An arginine stands on a short strand of the biotin carboxyl carrier protein of bacterial acetyl-CoA carboxylase, offering a binder a positive charge, a long flank to lean against and a stretch of open backbone. Nearby loops add aspartates, valines and a tyrosine. The binder considered here is a nanobody.

Target sequence: MDIKEIKQLMEAFAKNGLTKLELTNGDFSIKLKKEVSEVKVVQAGEPVHVPSVTPAKVETVEEKEEGDENLIYITSPIIGTFYRAPSPDSDPYVEVGSRVKKGDVLCIVEAMKIMNEIESEYDGVIVKIFPKNAEAVEYGQKLFALKPE

Starting nanobody: QVQLVESGGGSVQAGGSLRLSCAASGSTYILRAMAWFRQAPGKGREGVAVIQERPYYADAVKGRFTISQDNAKNTLYLQMNSLKPEDTAMYYCAAAKYYVSRQRLFSADMYDYWGQGTQVTVSS

Structure prediction before any mutation:
Amino acid sequence: MDIKEIKQLMEAFAKNGLTKLELTNGDFSIKLKKEVSEVKVVQAGEPVHVPSVTPAKVETVEEKEEGDENLIYITSPIIGTFYRAPSPDSDPYVEVGSRVKKGDVLCIVEAMKIMNEIESEYDGVIVKIFPKNAEAVEYGQKLFALKPE
Amino acid sequence: QVQLVESGGGSVQAGGSLRLSCAASGSTYILRAMAWFRQAPGKGREGVAVIQERPYYADAVKGRFTISQDNAKNTLYLQMNSLKPEDTAMYYCAAAKYYVSRQRLFSADMYDYWGQGTQVTVSS
Repeated sequence: MDIKEIKQLMEAFAKNGLTKLELTNGDFSIKLKKEVSEVKVVQAGEPVHVPSVTPAKVETVEEKEEGDENLIYITSPIIGTFYRAPSPDSDPYVEVGSRVKKGDVLCIVEAMKIMNEIESEYDGVIVKIFPKNAEAVEYGQKLFALKPE
Repeated sequence: QVQLVESGGGSVQAGGSLRLSCAASGSTYILRAMAWFRQAPGKGREGVAVIQERPYYADAVKGRFTISQDNAKNTLYLQMNSLKPEDTAMYYCAAAKYYVSRQRLFSADMYDYWGQGTQVTVSS
């Protein structure tokens, strides 16, 4: 990672009013967090203390991201159990940030021992995966958010 | 914004070894996958090896080729052992700014940045 590129990323982060950014490239990882509030109310912040490099941090209490309003949602066509991979020993079909093409399998929803492959109906980039692996899902429940390309 | 430069190509006899290098520069922090592709005359580009969350290999090269990255993550390598005449091709370094779905790892249209290529020639 070029140090000049890191500086540009930090400037863009601040300039666009972002409050949290995580970037991972191989074994390299950067997390940027701006603790700010006009109201600075409560001692909101654990300002700078993060001396640790523990990525898996925290319970995000807010369940929502300011996503692009042009998102397309892929929903479950059946009630069943959501799986991200074809087997426990396999890598997931997709991750958040994966580019997919129309027809690509995104997950499986298993019902009554029948494995139903759920395919993307559009080209795009996966923005969010709503269920956890092995979680029960209902008919019409959102599975993925996709930003079309 | 991202530039890829391959090196390490050349001519070797069958059974020999070569190590290709790909130096990445520019905004490399945006990259999510890196790969080696190759193209023999009269054929399309075919994927050889990809490194994303782990390495992946085309069947034709499994056990003979190893893809790896420098600790600094600015250089991609392809160690090619037990080379065969059918490995003769122009080898290209490629990179993607999005993660590549598992079923499309070896599809060239998933990769955003490409090097100029380095020639590998394997004689009988």

Residues are numbered sequentially along each chain, without an antibody numbering scheme. The structures are computed, so every effect on binding should be read as a prediction rather than a measurement.

At the outset, the nanobody's CDR3 runs along the strand bearing that arginine, R99, and reaches the target's D104, while CDR2 faces the target's D91. Each round edits the incumbent, the best design so far, and is judged against it.

## Round 1: Q103K

Q103K, in CDR3, is predicted to be severely damaging. The binder's glutamine lies against the target's D104 and hydrogen bonds to the backbone of V105. Lysine might seem suited to a neighboring aspartate, but the variant has no reliable placement on the target. The neutral amide may fit here in a way that a longer, charged side chain cannot.

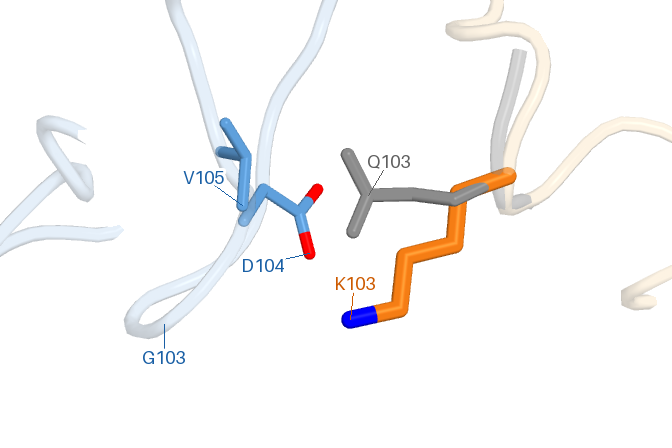
Q103K overlaid on the earlier pose near target G103, D104 and V105, with the old side chain gray, the new one orange and target residues blue. In every panel, a dashed line is a polar contact in that particular model; the text goes by what most predictions agree on, which may be fewer bonds.

## Round 2: R104W

With R104W in CDR3, the nanobody is a far poorer predicted binder. Its arginine rests against the target's K101 and D104 and forms a salt bridge with the aspartate. Tryptophan supplies bulk without charge, and the model finds no convincing pose, plausibly because that ion pair helps anchor the loop.

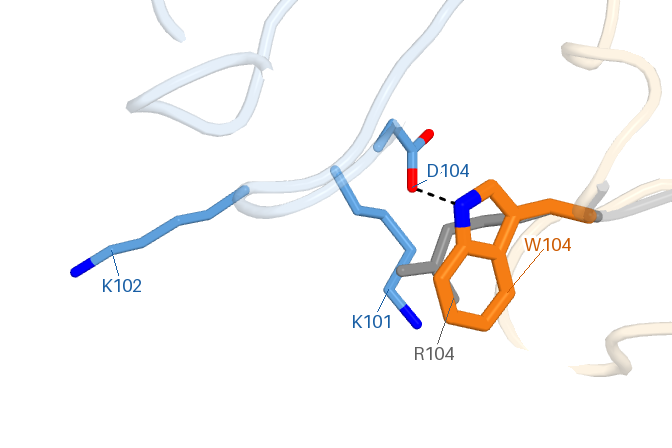
R104W beside target K101, K102 and D104.

## Round 3: Y98R

The CDR3 edit Y98R is predicted to diminish binding sharply. The tyrosine lies against the target's R99 and V125, where a flat ring suits both the arginine's flank and the nonpolar valine. Its replacement would bring positive charges together, which may explain why the variant's position becomes uncertain.

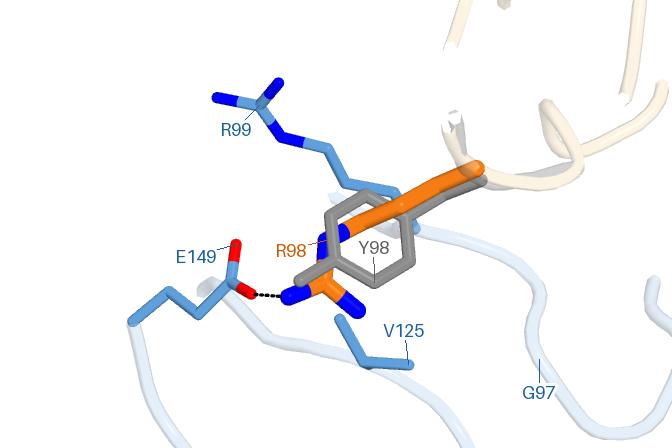
Y98R with target G97, R99, V125 and E149.

## Round 4: R32L

R32L, in CDR1, makes the nanobody less likely to bind, by the model. The arginine has no persistent contact with the target, yet the leucine variant lacks a dependable pose. The contacts do not explain this, though an indirect effect on loop shape is possible.

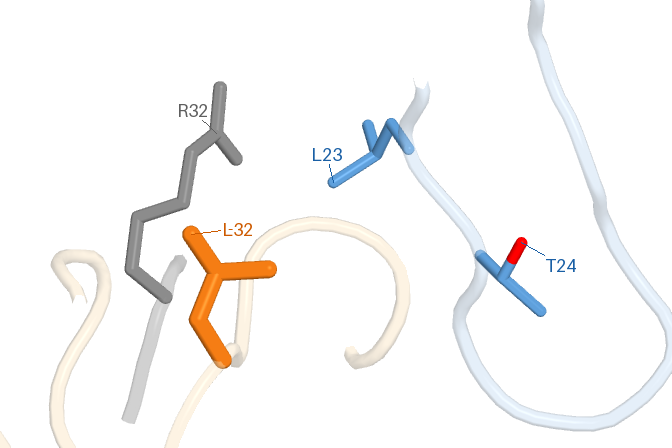
R32L shown with target L23 and T24.

## Round 5: R32L, Y98D and R104L

Combining R32L, Y98D and R104L is predicted to be strongly deleterious, and no clear pose emerges. The binder gives up the ring that meets the target's R99 and V125, along with the charge that pairs with D104. Aspartate could in principle attract R99, but its effect cannot be separated from the other edits. The starting design remains the incumbent.

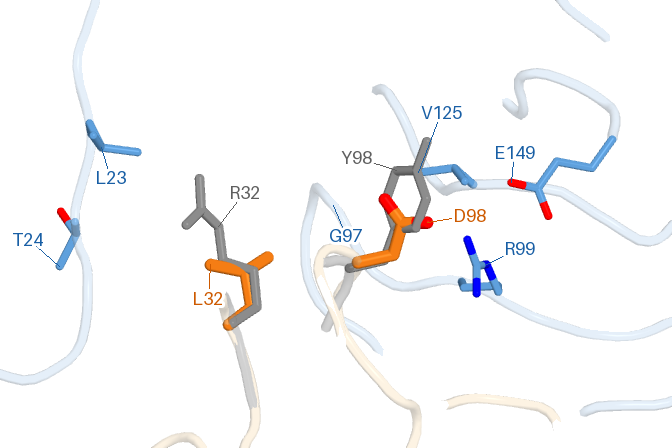
Y98D and R32L overlaid on the earlier pose, with target L23, T24, G97, R99, V125 and E149.

## Round 6: M110Y

M110Y, in CDR3, is predicted to boost binding. Methionine simply touches the target's R99 and K101. Tyrosine keeps the K101 contact and hydrogen bonds to D104, while its backbone bonds to R99. A ring tipped with a hydroxyl seems well matched to a lysine stem beside a carboxylate.

The pose shifts as well. The binder's S101 loses its hydrogen bond to the target's D104, and the binder's Q103 trades its contacts with D104 and the V105 backbone for one with Y93. M110Y is carried forward.

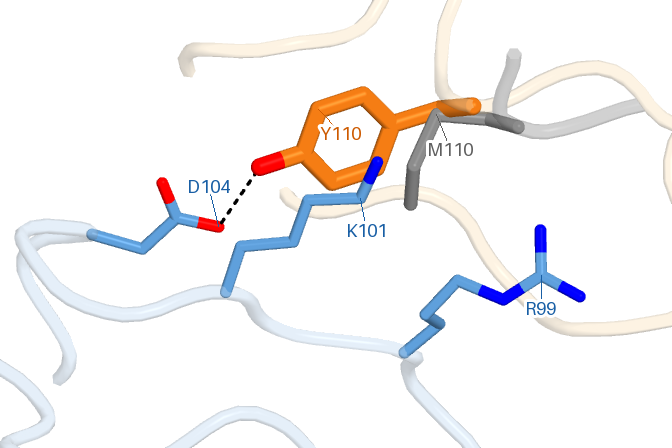
M110Y among target R99, K101 and D104.

## Round 7: Y29D, E53D and Y56R

Together, Y29D in CDR1 and E53D and Y56R in CDR2 yield a better predicted binder. The binder's Y56 hydrogen bonds to the target's D91, and arginine turns this into a salt bridge. E53 holds a like charge near D91, whereas the shorter aspartate makes no lasting contact in this model. Position 29 has no stable contact before or after.

The pose moves again, bringing the binder's R102 against the target's P86. Better charge matching around D91 is a reasonable explanation, though no edit is isolated. All three enter the incumbent.

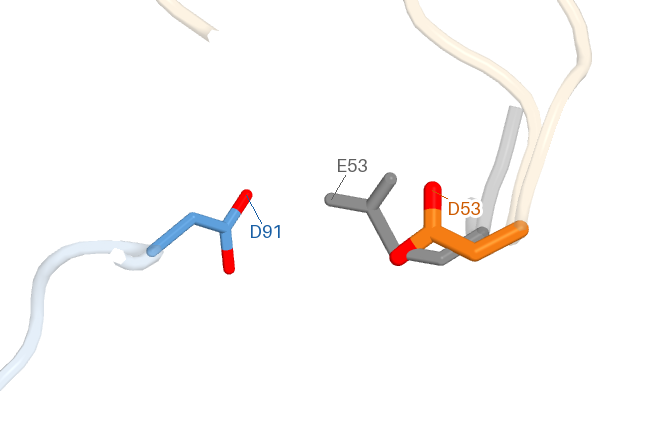
E53D near target D91.

## Round 8: Y99F

Removing a CDR3 hydroxyl with Y99F is predicted to be deleterious. Either residue pairs its backbone with the target's G97 and R99 and lies against G97 and S98. These unchanged contacts do not account for the decline, and the tyrosine stays.

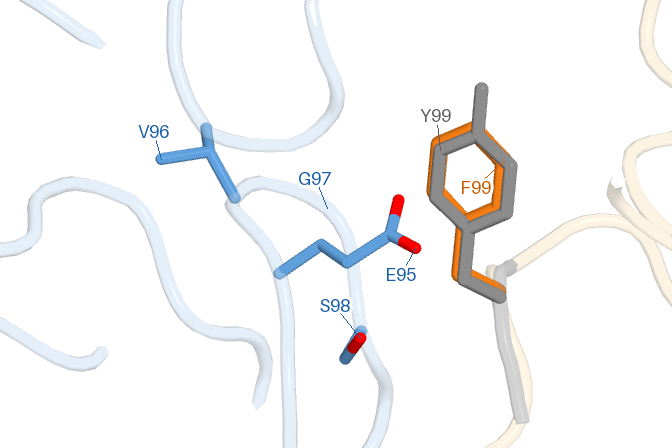
Y99F with the old binder overlaid on the new pose, beside target E95, V96, G97 and S98.

## Round 9: S101P

S101P, in CDR3, is predicted to be highly advantageous. Serine only grazes the target's Y93, V94, R99 and D104, while proline settles against V94, R99 and V100. Its compact, nonpolar ring appears to fill a space that serine leaves loose, and its restricted backbone may also steady the loop. This variant becomes the incumbent.

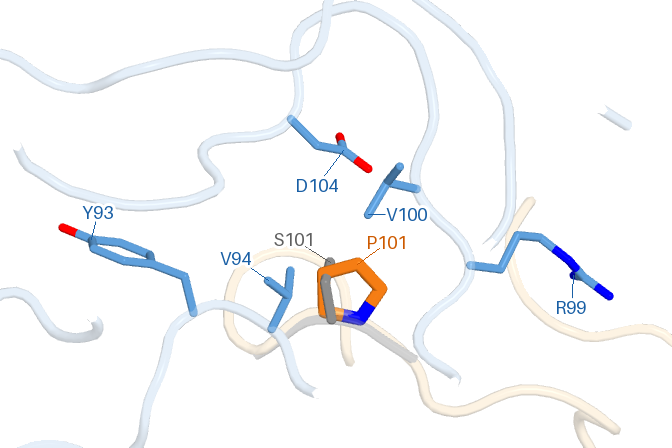
S101P amid target Y93, V94, R99, V100 and D104.

## Round 10: Y99S, Y110Q and D112Q

After the CDR3 edits Y99S, Y110Q and D112Q, the nanobody is much less likely to bind, by the model. The edits remove the ring over the target's G97 and S98, the ring against K101 and D104, and the charge that forms a salt bridge with R99. The variant cannot be placed with confidence, and any of these losses could contribute.

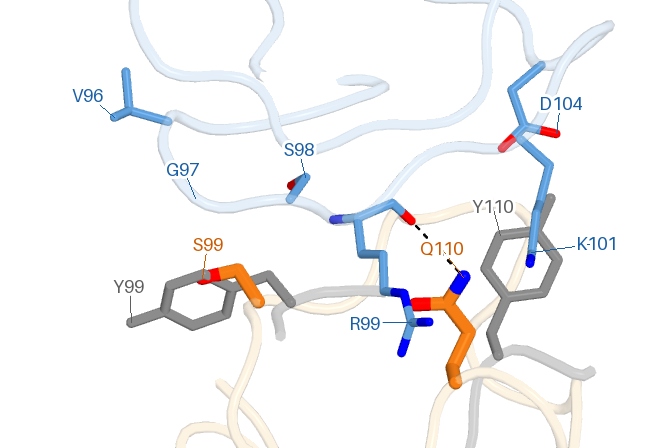
Y99S and Y110Q with target V96, G97, S98, R99, K101 and D104.

## Round 11: D53I, Y110F and D112F

The set D53I, Y110F and D112F is predicted to be very damaging. In the incumbent, the binder's D53 sits near the like charge of the target's D91, so isoleucine might offer relief. However, the phenylalanines remove the hydroxyl that can bond to the target's D104 and the carboxylate paired with R99. No trustworthy pose remains, perhaps because those polar links outweigh any relief.

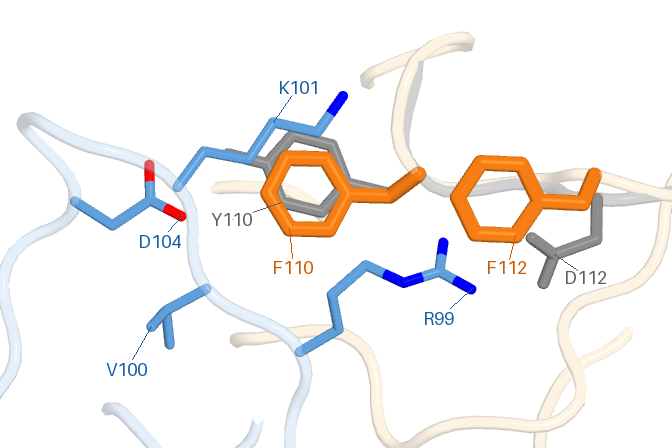
Y110F and D112F overlaid on the earlier pose, near target R99, V100, K101 and D104.

## Round 12: D53G

On its own, D53G in CDR2 is predicted to be neutral. Glycine removes the like charge near the target's D91 and makes no regular contact, while the binder's Y99 gains a contact with the target's E95. The repulsion may be mild, or its removal offset by added flexibility. The incumbent keeps D53.

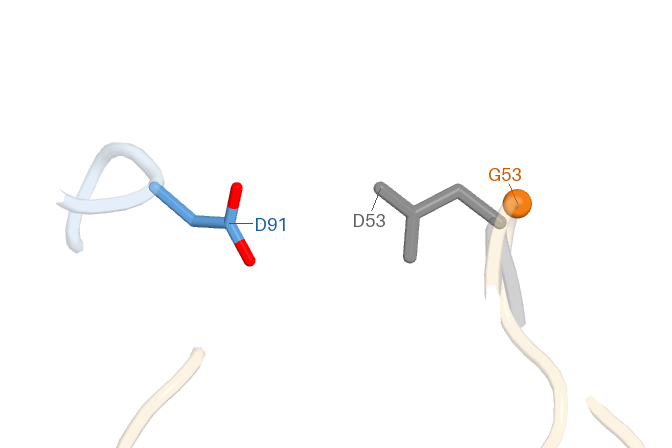
D53G near target D91.

## Round 13: Y98W, P101Y and Q103M

Y98W, P101Y and Q103M, all in CDR3, produce a much poorer predicted binder. Tryptophan retains the contacts with the target's R99 and V125 and adds G97. Tyrosine at 101 keeps V94 but leaves R99 and V100 for Y93, D104 and V105, hydrogen bonding to the V105 backbone. Methionine loses the glutamine's contacts with Y93 and V105.

Elsewhere, the binder's Y110 gains packing against the target's R99 and V100. However, the binder's R102 loses its P92 contact and backbone pairing with Y93, and its R104 no longer rests against D104. The larger rings may displace their neighbors, although no single edit can be blamed.

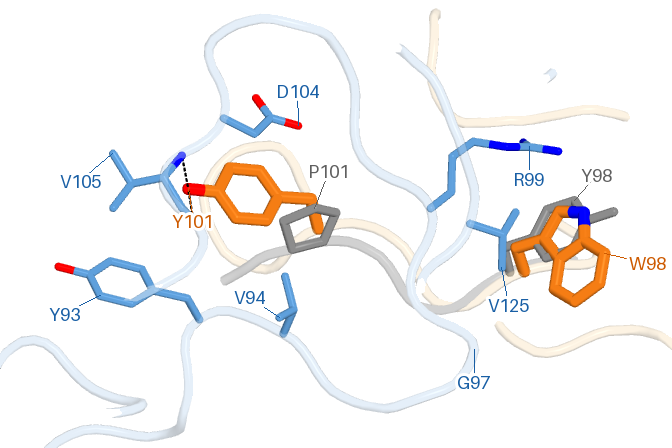
P101Y and Y98W with target Y93, V94, G97, R99, D104, V105 and V125.

## Round 14: Y99F

Y99F, now in a binder carrying P101, is predicted to be tolerated, with essentially no change. Backbone pairing with the target's G97 and R99 persists, as does contact with G97 and S98. The contacts do not show why this differs from round 8, but the hydroxyl's value may depend on the surrounding loop. The incumbent retains Y99.

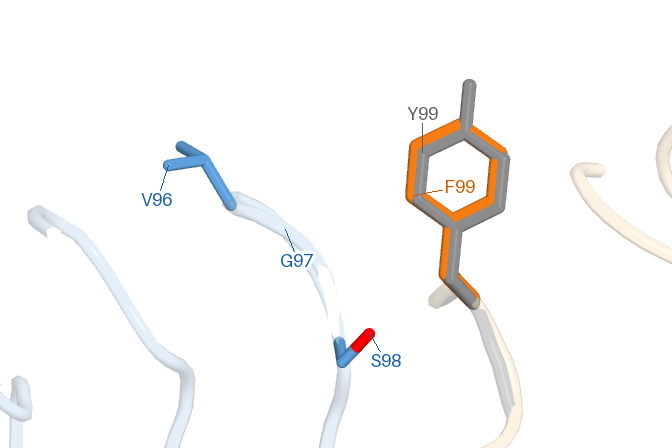
Y99F beside target V96, G97 and S98.

## Round 15: Y110F

Made alone, the CDR3 edit Y110F is predicted to diminish binding. Phenylalanine lies against the target's R99 and K101, but the D104 contact and its hydrogen bond disappear, as does the bond from the binder's backbone to R99. Together with round 6, this suggests that the hydroxyl matters, since methionine and phenylalanine each offer packing and each fare worse than tyrosine. The edit is not kept.

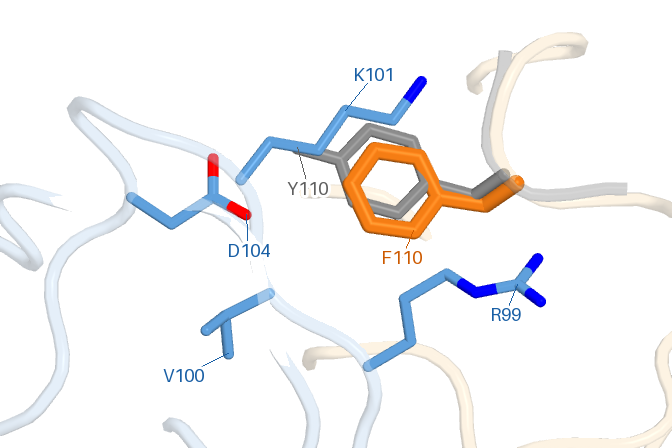
Y110F with target R99, V100, K101 and D104.

## The design and its site

The best design is the incumbent from round 9, carrying Y29D, E53D, Y56R, S101P and M110Y. It is a far better predicted binder than the starting nanobody, and its interface is modeled with confidence.

Final nanobody: QVQLVESGGGSVQAGGSLRLSCAASGSTDILRAMAWFRQAPGKGREGVAVIQDRPRYADAVKGRFTISQDNAKNTLYLQMNSLKPEDTAMYYCAAAKYYVPRQRLFSADYYDYWGQGTQVTVSS

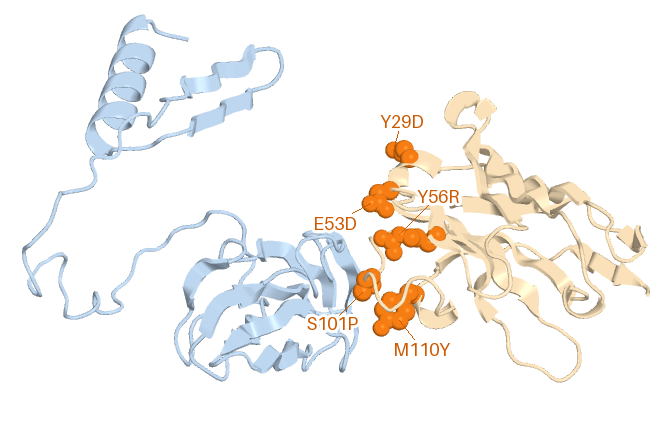
The final complex, with the target pale blue, the binder pale orange and side chains that differ from the start as orange spheres.

The predictions favor a CDR3 that surrounds the target's R99. An aromatic ring at binder position 98 covers R99 and V125, the backbone at 99 pairs with the strand, and D112 supplies a countercharge. Tyrosine is the safer ring at 99, although phenylalanine is tolerated alongside P101. The clearest single predicted gain comes from that compact proline against the target's V94, R99 and V100.

Around the target's D104, the models favor arginine at binder position 104 and tyrosine at 110, with a neutral glutamine at 103 against the target's Y93 and V105. At the target's D91, the preferred design presents R54 and R56, while its R102 lies along the loop and pairs its backbone with Y93. Binder position 53 accepts aspartate or glycine.

The predictions argue against a positive charge at binder position 98, lysine at 103, tryptophan at 104, loss of the hydroxyl at 110, and leucine in place of R32, even though that arginine has no steady contact. Replacing D112 or enlarging P101 also warrants caution, though each is tested only alongside other edits.